The binder covered a mostly helical surface of an anti-anti-sigma regulatory factor from Bacillaceae, where a patch of leucines and other nonpolar side chains lies among charged and polar residues. The binder was a 70-residue minibinder that met this surface with its first two helices. All structures and outcomes described here came from computation, not from experiment.

Target sequence: MVPITKGIAILPLIGEVDTERATLLLEETLKKANELKLSHLLFDLSGVMIVDTMVAHQIFKIVDALGLLGVKTILIGIRPEVAQTMIQLGIDFSKITIEANLEQALLGLNLTIDTLG

Starting binder sequence: SPKERLLKLVAEIIKDRRKRGKSSEGEAEEQFKAVVPILIDFLGLEDEDEIAAFEAEADKIFEEILNEDN

Here is the predicted structure of the unmutated complex.
């Protein structure tokens, strides 16, 4: 996990994500959210080629848990084939912030900060 | 245990947010109680005795971490 600025970090996910790795991911994100006092976490999925049904749901459970704890997650770099799989699995994207890449995510965060300012 | 570690991490995040003025004591309790069912589902706990044990551990951790600082 890499800090970007105060309260914001990016977590690159590389390779295949299975149930065991999703559990380690939840623990890691909770630890770093506490250590870095995060308000936002960017999940970079550009290195993720395949997700199955169970793992997709676990990822969104992580998003839900972090959101309830005041950590907004933003998914970036979702590959088209992964996005198609998530849509076919019935994932409700209306509750999830998704941006094409890091640059777009950072622009969205700046606009949010400006409107609260 | 992994379950206990997750609960403690959740409680520490909530405690830190309350200390920073991001939530009240009542909001901290609501946050913790709302996250517990998500963790139960994430962990795949389906047995009623196992769920009850997790909830009891969650209550213990809430009292130890979030309630003691009052």
């Amino acid at each position: 996990m890499v800090p970007i600025t105060k309260g914001i970090a990016i977590l690159p996910l590389i390779g295949e994500v299975d149930t065991e790795r999703a559990t380690l991911l939840l623990e890691e994100t909770l630890k770093k959210a506490n250590e870095l006092k995060l308000s936002h976490l960017l999940f970079d999925l550009s290195g993720v080629m395949i997700v199955d049904t169970m793992v997709a749901h676990q990822i969104f459970k992580i998003v839900d848990a972090l959101g309830l704890l005041g950590v907004k997650t933003i998914l970036i770099g979702i590959r088209p084939e992964v996005a198609q799989t998530m849509i076919q699995l019935g994932i409700d994207f209306s509750k999830i912030t998704i941006e094409a890449n890091l640059e777009q995510a950072l622009l969205g965060l700046n606009l949010t900060i400006d409107t609260l300012g | 245990s992994p379950k206990e570690r997750l609960l403690k991490l959740v409680a520490e995040i909530i405690k830190d947010r309350r200390k920073r003025g991001k939530s009240s004591e009542g909001e901290a309790e609501e946050q913790f109680k709302a996250v517990v069912p998500i963790l139960i589902d994430f962990l795949g706990l389906e047995d009623e005795d196992e769920i009850a044990a997790f909830e009891a551990e969650a209550d213990k951790i809430f009292e130890e971490i979030l309630n003691e600082d009052n």

Binder helix 1 ran along the target from L26 to K37 and also reached L69. Helix 2 covered the target from Q58 to L69, with further contacts at A22, T23 and L26. Each step made substitutions in the running best, initially the starting design.

## Step 1: R5D and D41E

Binder R5 formed a salt bridge with target E27, and binder D41 formed one with target K61. With R5D and D41E in place, the target was predicted to be engaged worse than by the running best, and the pair was dropped. E41 kept its salt bridge, but D5 made no steady contact. Replacing a positive charge with a negative one near E27 was the likelier cost.

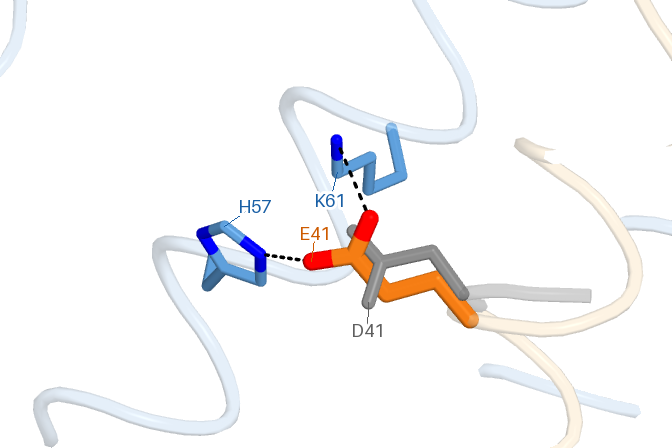
D41E beside target H57 and K61, with the old side chain gray, the new one orange and target residues blue. These views use one predicted model apiece and draw its polar contacts as dashes; the text follows the consensus of the predictions, so the two can differ.

## Step 2: R17G and D41Y

Binder R17 lay against target L69 and hydrogen-bonded to its backbone, while D41 paired with target K61. The binder with R17G and D41Y was expected to bind about as avidly as the running best, which stayed in place. G17 lost touch with the target, and Y41 rested on target Q58 and K61 without a salt bridge. Either the lost interactions mattered little or the ring's packing made up for them.

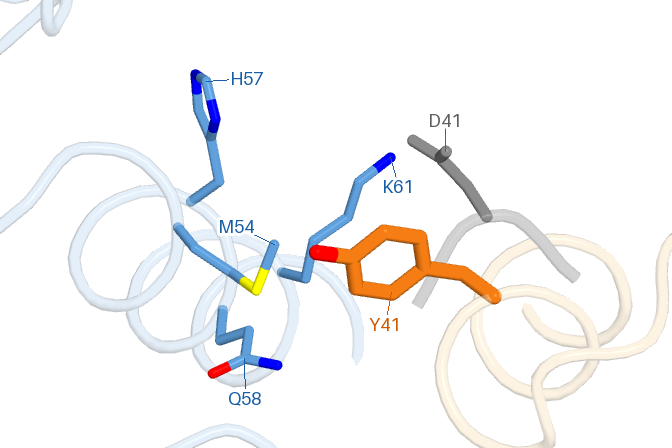
D41Y with target M54, H57, Q58 and K61.

## Step 3: Q31S and F32Y

Binder Q31 hydrogen-bonded to the backbone of target L68, and its neighbor F32 had no steady target contact. Predicted binding by the Q31S and F32Y variant surpassed that of the running best, and both substitutions were carried forward. S31 made the same hydrogen bond with a shorter side chain, and Y32 stayed off the target. The contacts did not explain the gain.

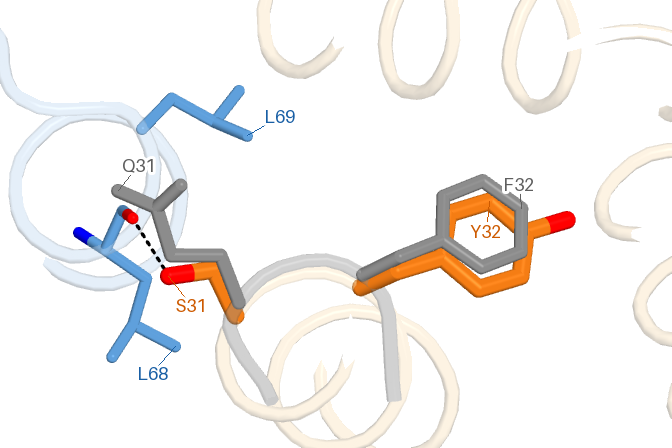
Q31S and F32Y with target L68 and L69.

## Step 4: R5Y and A34I

R5Y replaced the binder's salt-bridge partner for target E27, and A34I enlarged an alanine resting on target L68. With both in place, the target was engaged far worse in the model than by the running best, and neither was kept. Y5 only grazed target K31, I34 still met L68, and binder R17 lost its hydrogen bond to target L69. Both the missing charge pair and the extra bulk at position 34 could have contributed.

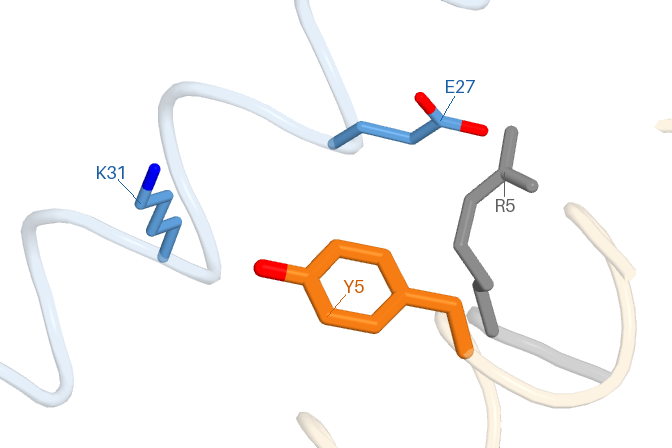
R5Y with target E27 and K31.

## Step 5: K22G and A34R

Binder K22 sat in a loop without steady target contact, while A34 touched target L68. The binder with K22G and A34R was predicted to bind far less avidly than the running best and was discarded. R34 still lay on L68, and binder R17 gained a hydrogen bond to the backbone of target G70, so the contacts gave no clear cause. Position 34 may have had little room, though glycine could also have loosened the loop.

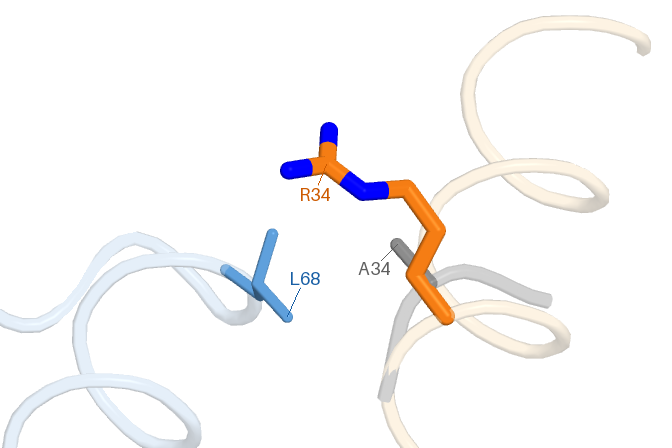
A34R with target L68.

## Step 6: V10I and R17Q

In helix 1, V10 touched target L69, and R17 contacted target L69 and G70. Computed binding by the V10I and R17Q variant resembled that of the running best, which was retained. I10 leaned on target L30 instead, and Q17 kept the hydrogen bond to the L69 backbone but lost its packing. Binder D16 and R20 gained hydrogen bonds to target N34 while other helix 1 contacts lapsed, suggesting a roughly even trade.

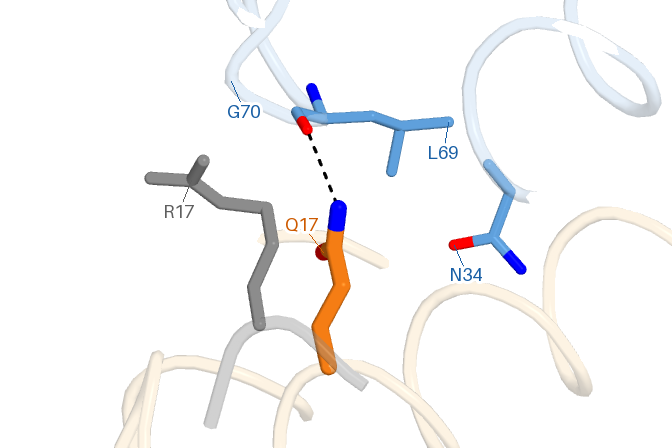
R17Q with target N34, L69 and G70.

## Step 7: E12A and F42S

Binder E12 only brushed target N34, whereas F42 nestled among target A22, T23, L26, Q58, K61 and I62. With E12A and F42S in place, predicted engagement of the target was worse than for the running best, and the pair was dropped. A12 still brushed N34. S42 hydrogen-bonded to Q58 but lost all of the ring's packing, so the emptied pocket was the probable cause.

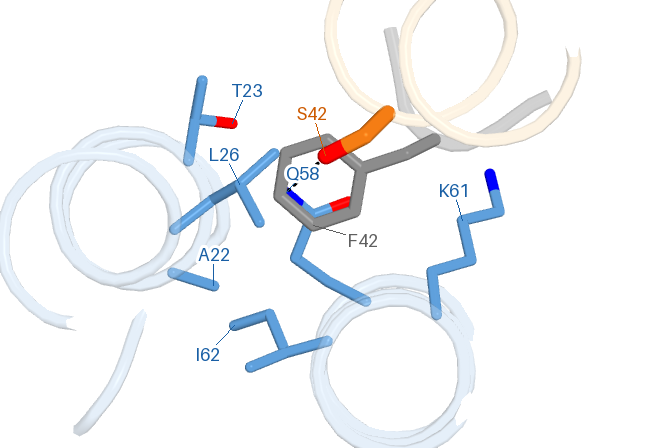
F42S with target A22, T23, L26, Q58, K61 and I62.

## Step 8: S31P and I38T

Binder S31 hydrogen-bonded to the backbone of target L68, and I38 sat against target K61, D64, A65 and L68. The binder with S31P and I38T was expected to bind far less avidly than the running best and was set aside. P31 hardly reached L68, T38 lost K61, and several helix 1 contacts shifted. Proline may have distorted helix 2, and threonine put a polar group into a largely nonpolar contact. Their effects could not be separated.

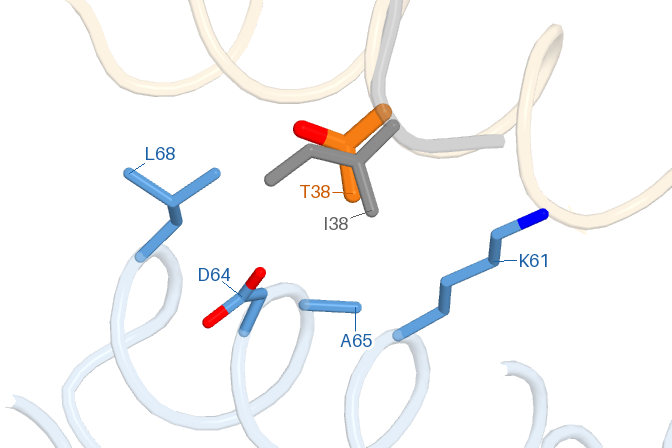
I38T with target K61, D64, A65 and L68.

## Step 9: I14M and A34I

Binder I14 rested on target L69, and A34 on target L68. Predicted binding by the I14M and A34I variant trailed that of the running best by a wide margin, and it was not kept. The complex could not be modelled reliably, leaving the new contacts unknown. A larger residue at position 34 had now accompanied three large losses, which suggested crowding near L68, although a second substitution was present each time.

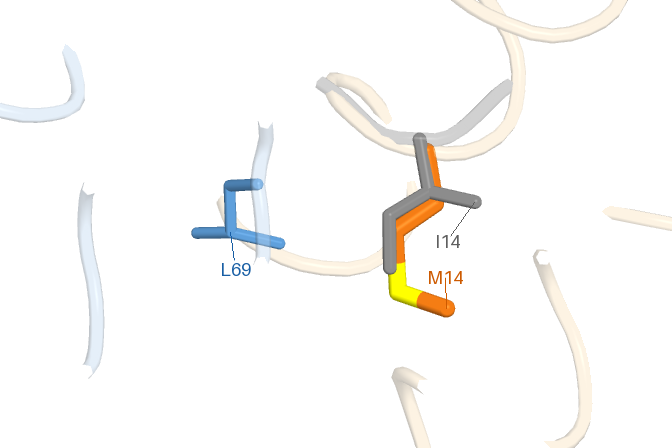
I14M with target L69.

## Step 10: E12N and R20D

Binder E12 lightly touched target N34, and R20 lay against target K37. With E12N and R20D in place, the target was predicted to be engaged less well than by the running best, so neither was adopted. N12 remained marginal, D20 scarcely reached K37, and binder D16 lost its packing there. An acid might seem to suit a lysine, but aspartate was probably too short to replace the arginine's contact.

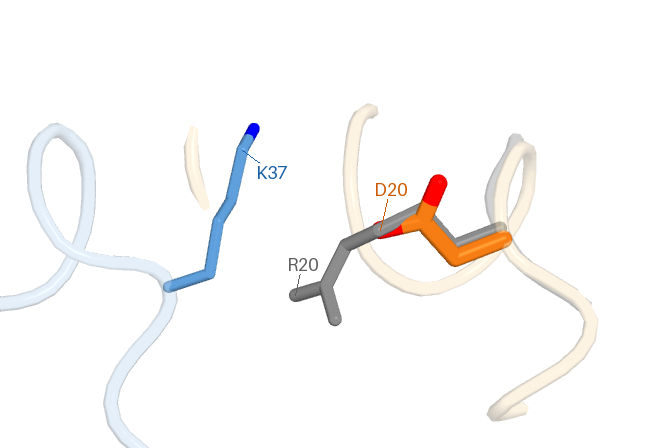
R20D with target K37.

## Step 11: L6F and R20D

Binder L6 contacted target L26 and E27, and R20 contacted target K37. The binder with L6F and R20D was modelled as binding less avidly than the running best and was dropped. F6 extended its reach to target T23 and L30, while D20 again only grazed K37. The loss shared with step 10 pointed toward R20D, and any benefit from the broader ring was evidently too small to offset it.

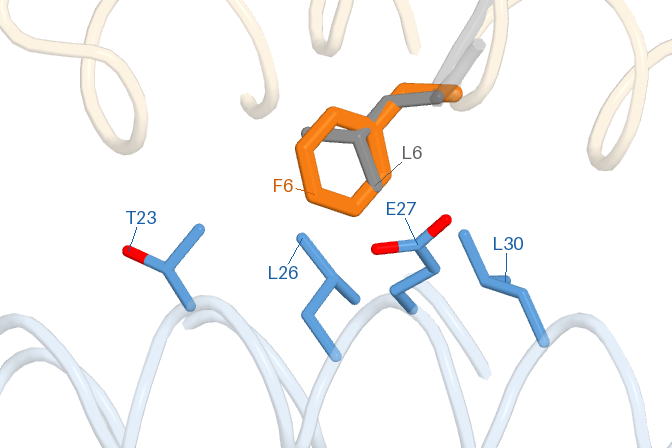
L6F with target T23, L26, E27 and L30.

## Step 12: E12D and F42L

Binder E12 skimmed target N34, and F42 filled the pocket lined by target L26 and I62. Predicted binding by the E12D and F42L variant resembled that of the running best, which stayed unchanged. D12 had no steady contact. L42 held on to target Q58, K61 and I62 but gave up A22, T23 and L26, while binder L43 picked up T23. Unlike serine, leucine seemed to preserve enough nonpolar packing.

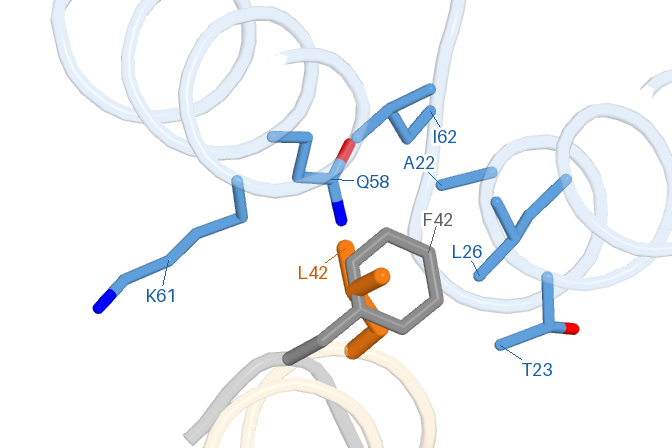
F42L with target A22, T23, L26, Q58, K61 and I62.

## Step 13: R17A and V35E

Binder R17 touched target L69 and G70, and V35 sat on target L68 and L69. With R17A and V35E in place, computed engagement of the target was far worse than for the running best, and the variant was discarded. No reliable binding arrangement emerged. Since variants lacking R17 had held level in steps 2 and 6, the likelier cause was the glutamate, whose charge would be costly to bury against two leucines.

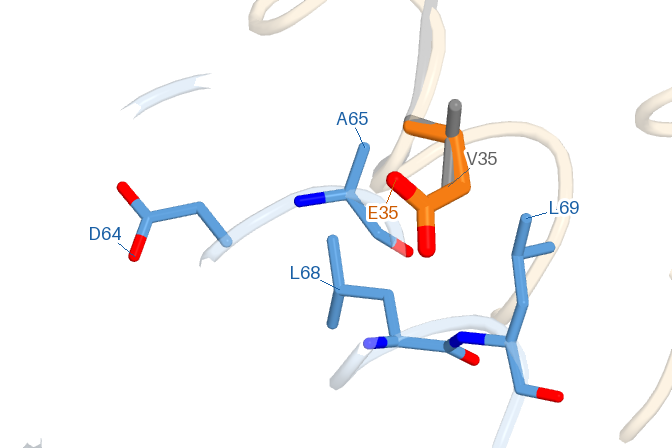
V35E, with the variant laid onto the earlier design's pose, beside target D64, A65, L68 and L69.

## Step 14: I13M and D41N

Binder I13 touched target L30, N34 and L69. In the running best, D41 hydrogen-bonded to target H57 as well as pairing with K61. The binder with I13M and D41N was expected to bind far less avidly than the running best and was not kept. M13 retained the same partners, N41 only brushed target Q58, and binder L6 lost target L26. The lost salt bridge may have contributed, but the D41Y variant had managed without it, so the more flexible methionine was also suspect.

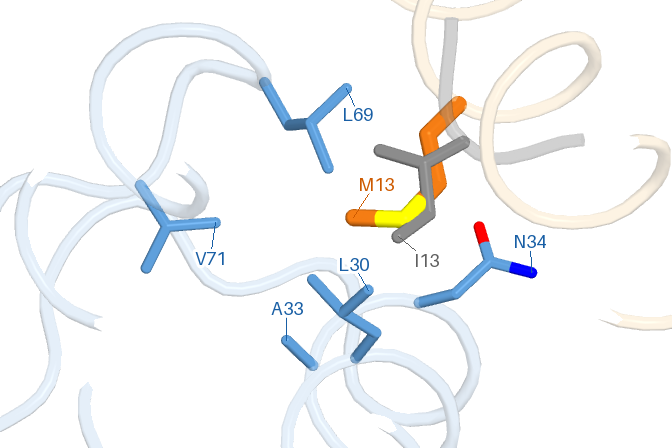
I13M with target L30, A33, N34, L69 and V71.

## Step 15: E12S and F42W

Binder E12 had only a glancing contact with target N34, while F42 occupied its pocket and made a backbone hydrogen bond to target Q58. Modelled binding by the E12S and F42W variant fell far behind that of the running best, and the pair was dropped. S12 stayed peripheral. W42 touched the same residues as phenylalanine but lacked the hydrogen bond, and binder R17 and I38 lost target L69 and K61, respectively. The larger ring may have pushed the binder out of position.

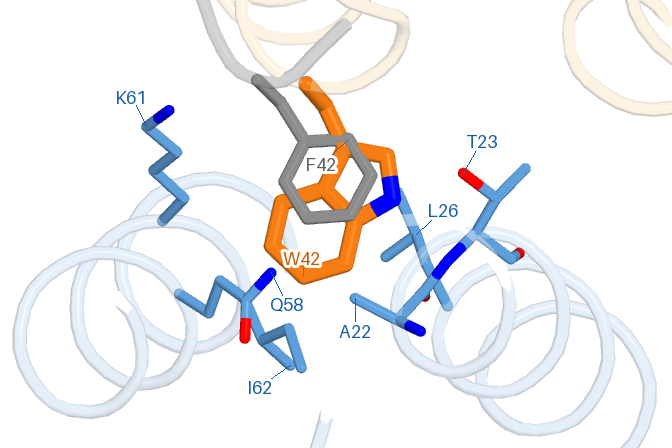
F42W with target A22, T23, L26, Q58, K61 and I62.

## Step 16: S31L and V35L

Binder S31 hydrogen-bonded to the backbone of target L68, and V35 lay against target L68 and L69. With S31L and V35L in place, the target was predicted to be engaged better than by the running best, and both were carried forward. L31 traded the hydrogen bond for packing against L68 and L69, and L35 added target A65. Binder D16 and R20 gained hydrogen bonds to target N34, while L6 and L9 lost some packing. Fuller nonpolar coverage of the two target leucines was the likely reason, though neither substitution was tested alone.

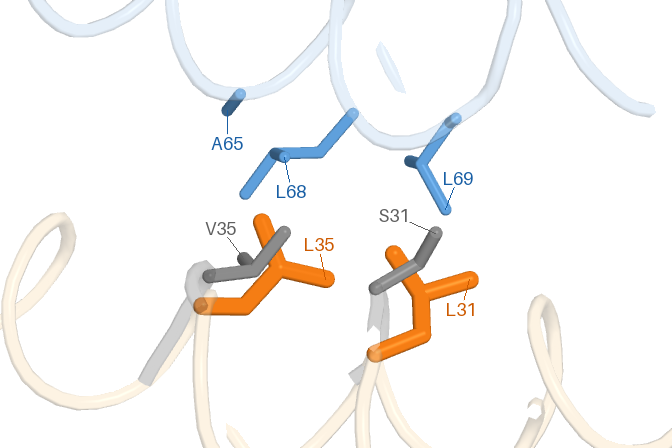
V35L and S31L with target A65, L68 and L69.

## The final design and what the target favored

The step 16 variant was the overall best. It differed from the start by Q31L, F32Y and V35L, was predicted to bind better, and had a confidently modelled interface.

Final binder sequence: SPKERLLKLVAEIIKDRRKRGKSSEGEAEELYKALVPILIDFLGLEDEDEIAAFEAEADKIFEEILNEDN

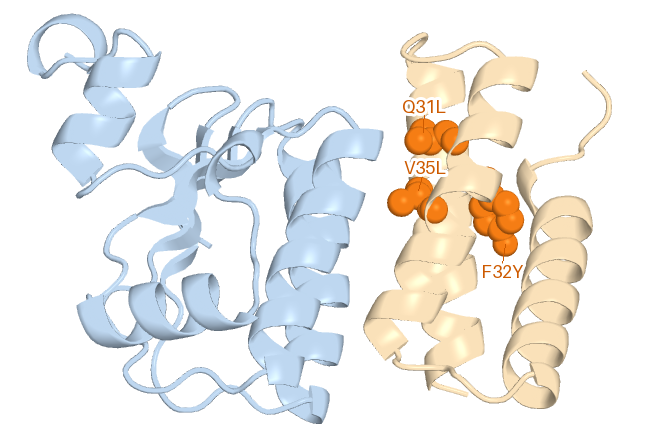
The whole final complex, with the target pale blue, the binder pale orange and side chains that differ from the start shown as orange spheres.

The predictions favored a nonpolar face on binder helix 2: leucines at 31 and 35 over target L68 and L69, isoleucine at 38 against target A65, and a small alanine at 34. Position 42 was best served by phenylalanine or leucine in the pocket by target I62. On helix 1, they favored keeping I13 against target L30 and L69, R5 opposite target E27, and R20 within reach of target N34 and K37. Binder positions 10, 12, 17 and 41 each accepted at least one alternative.

Because substitutions always came in pairs, these single-position preferences remained inferences. The predictions argued against a charge at binder position 35, added bulk at 34, serine or tryptophan at 42, and aspartate at 5 or 20. They also disfavored proline at 31 combined with threonine at 38, and methionine at 13 combined with asparagine at 41.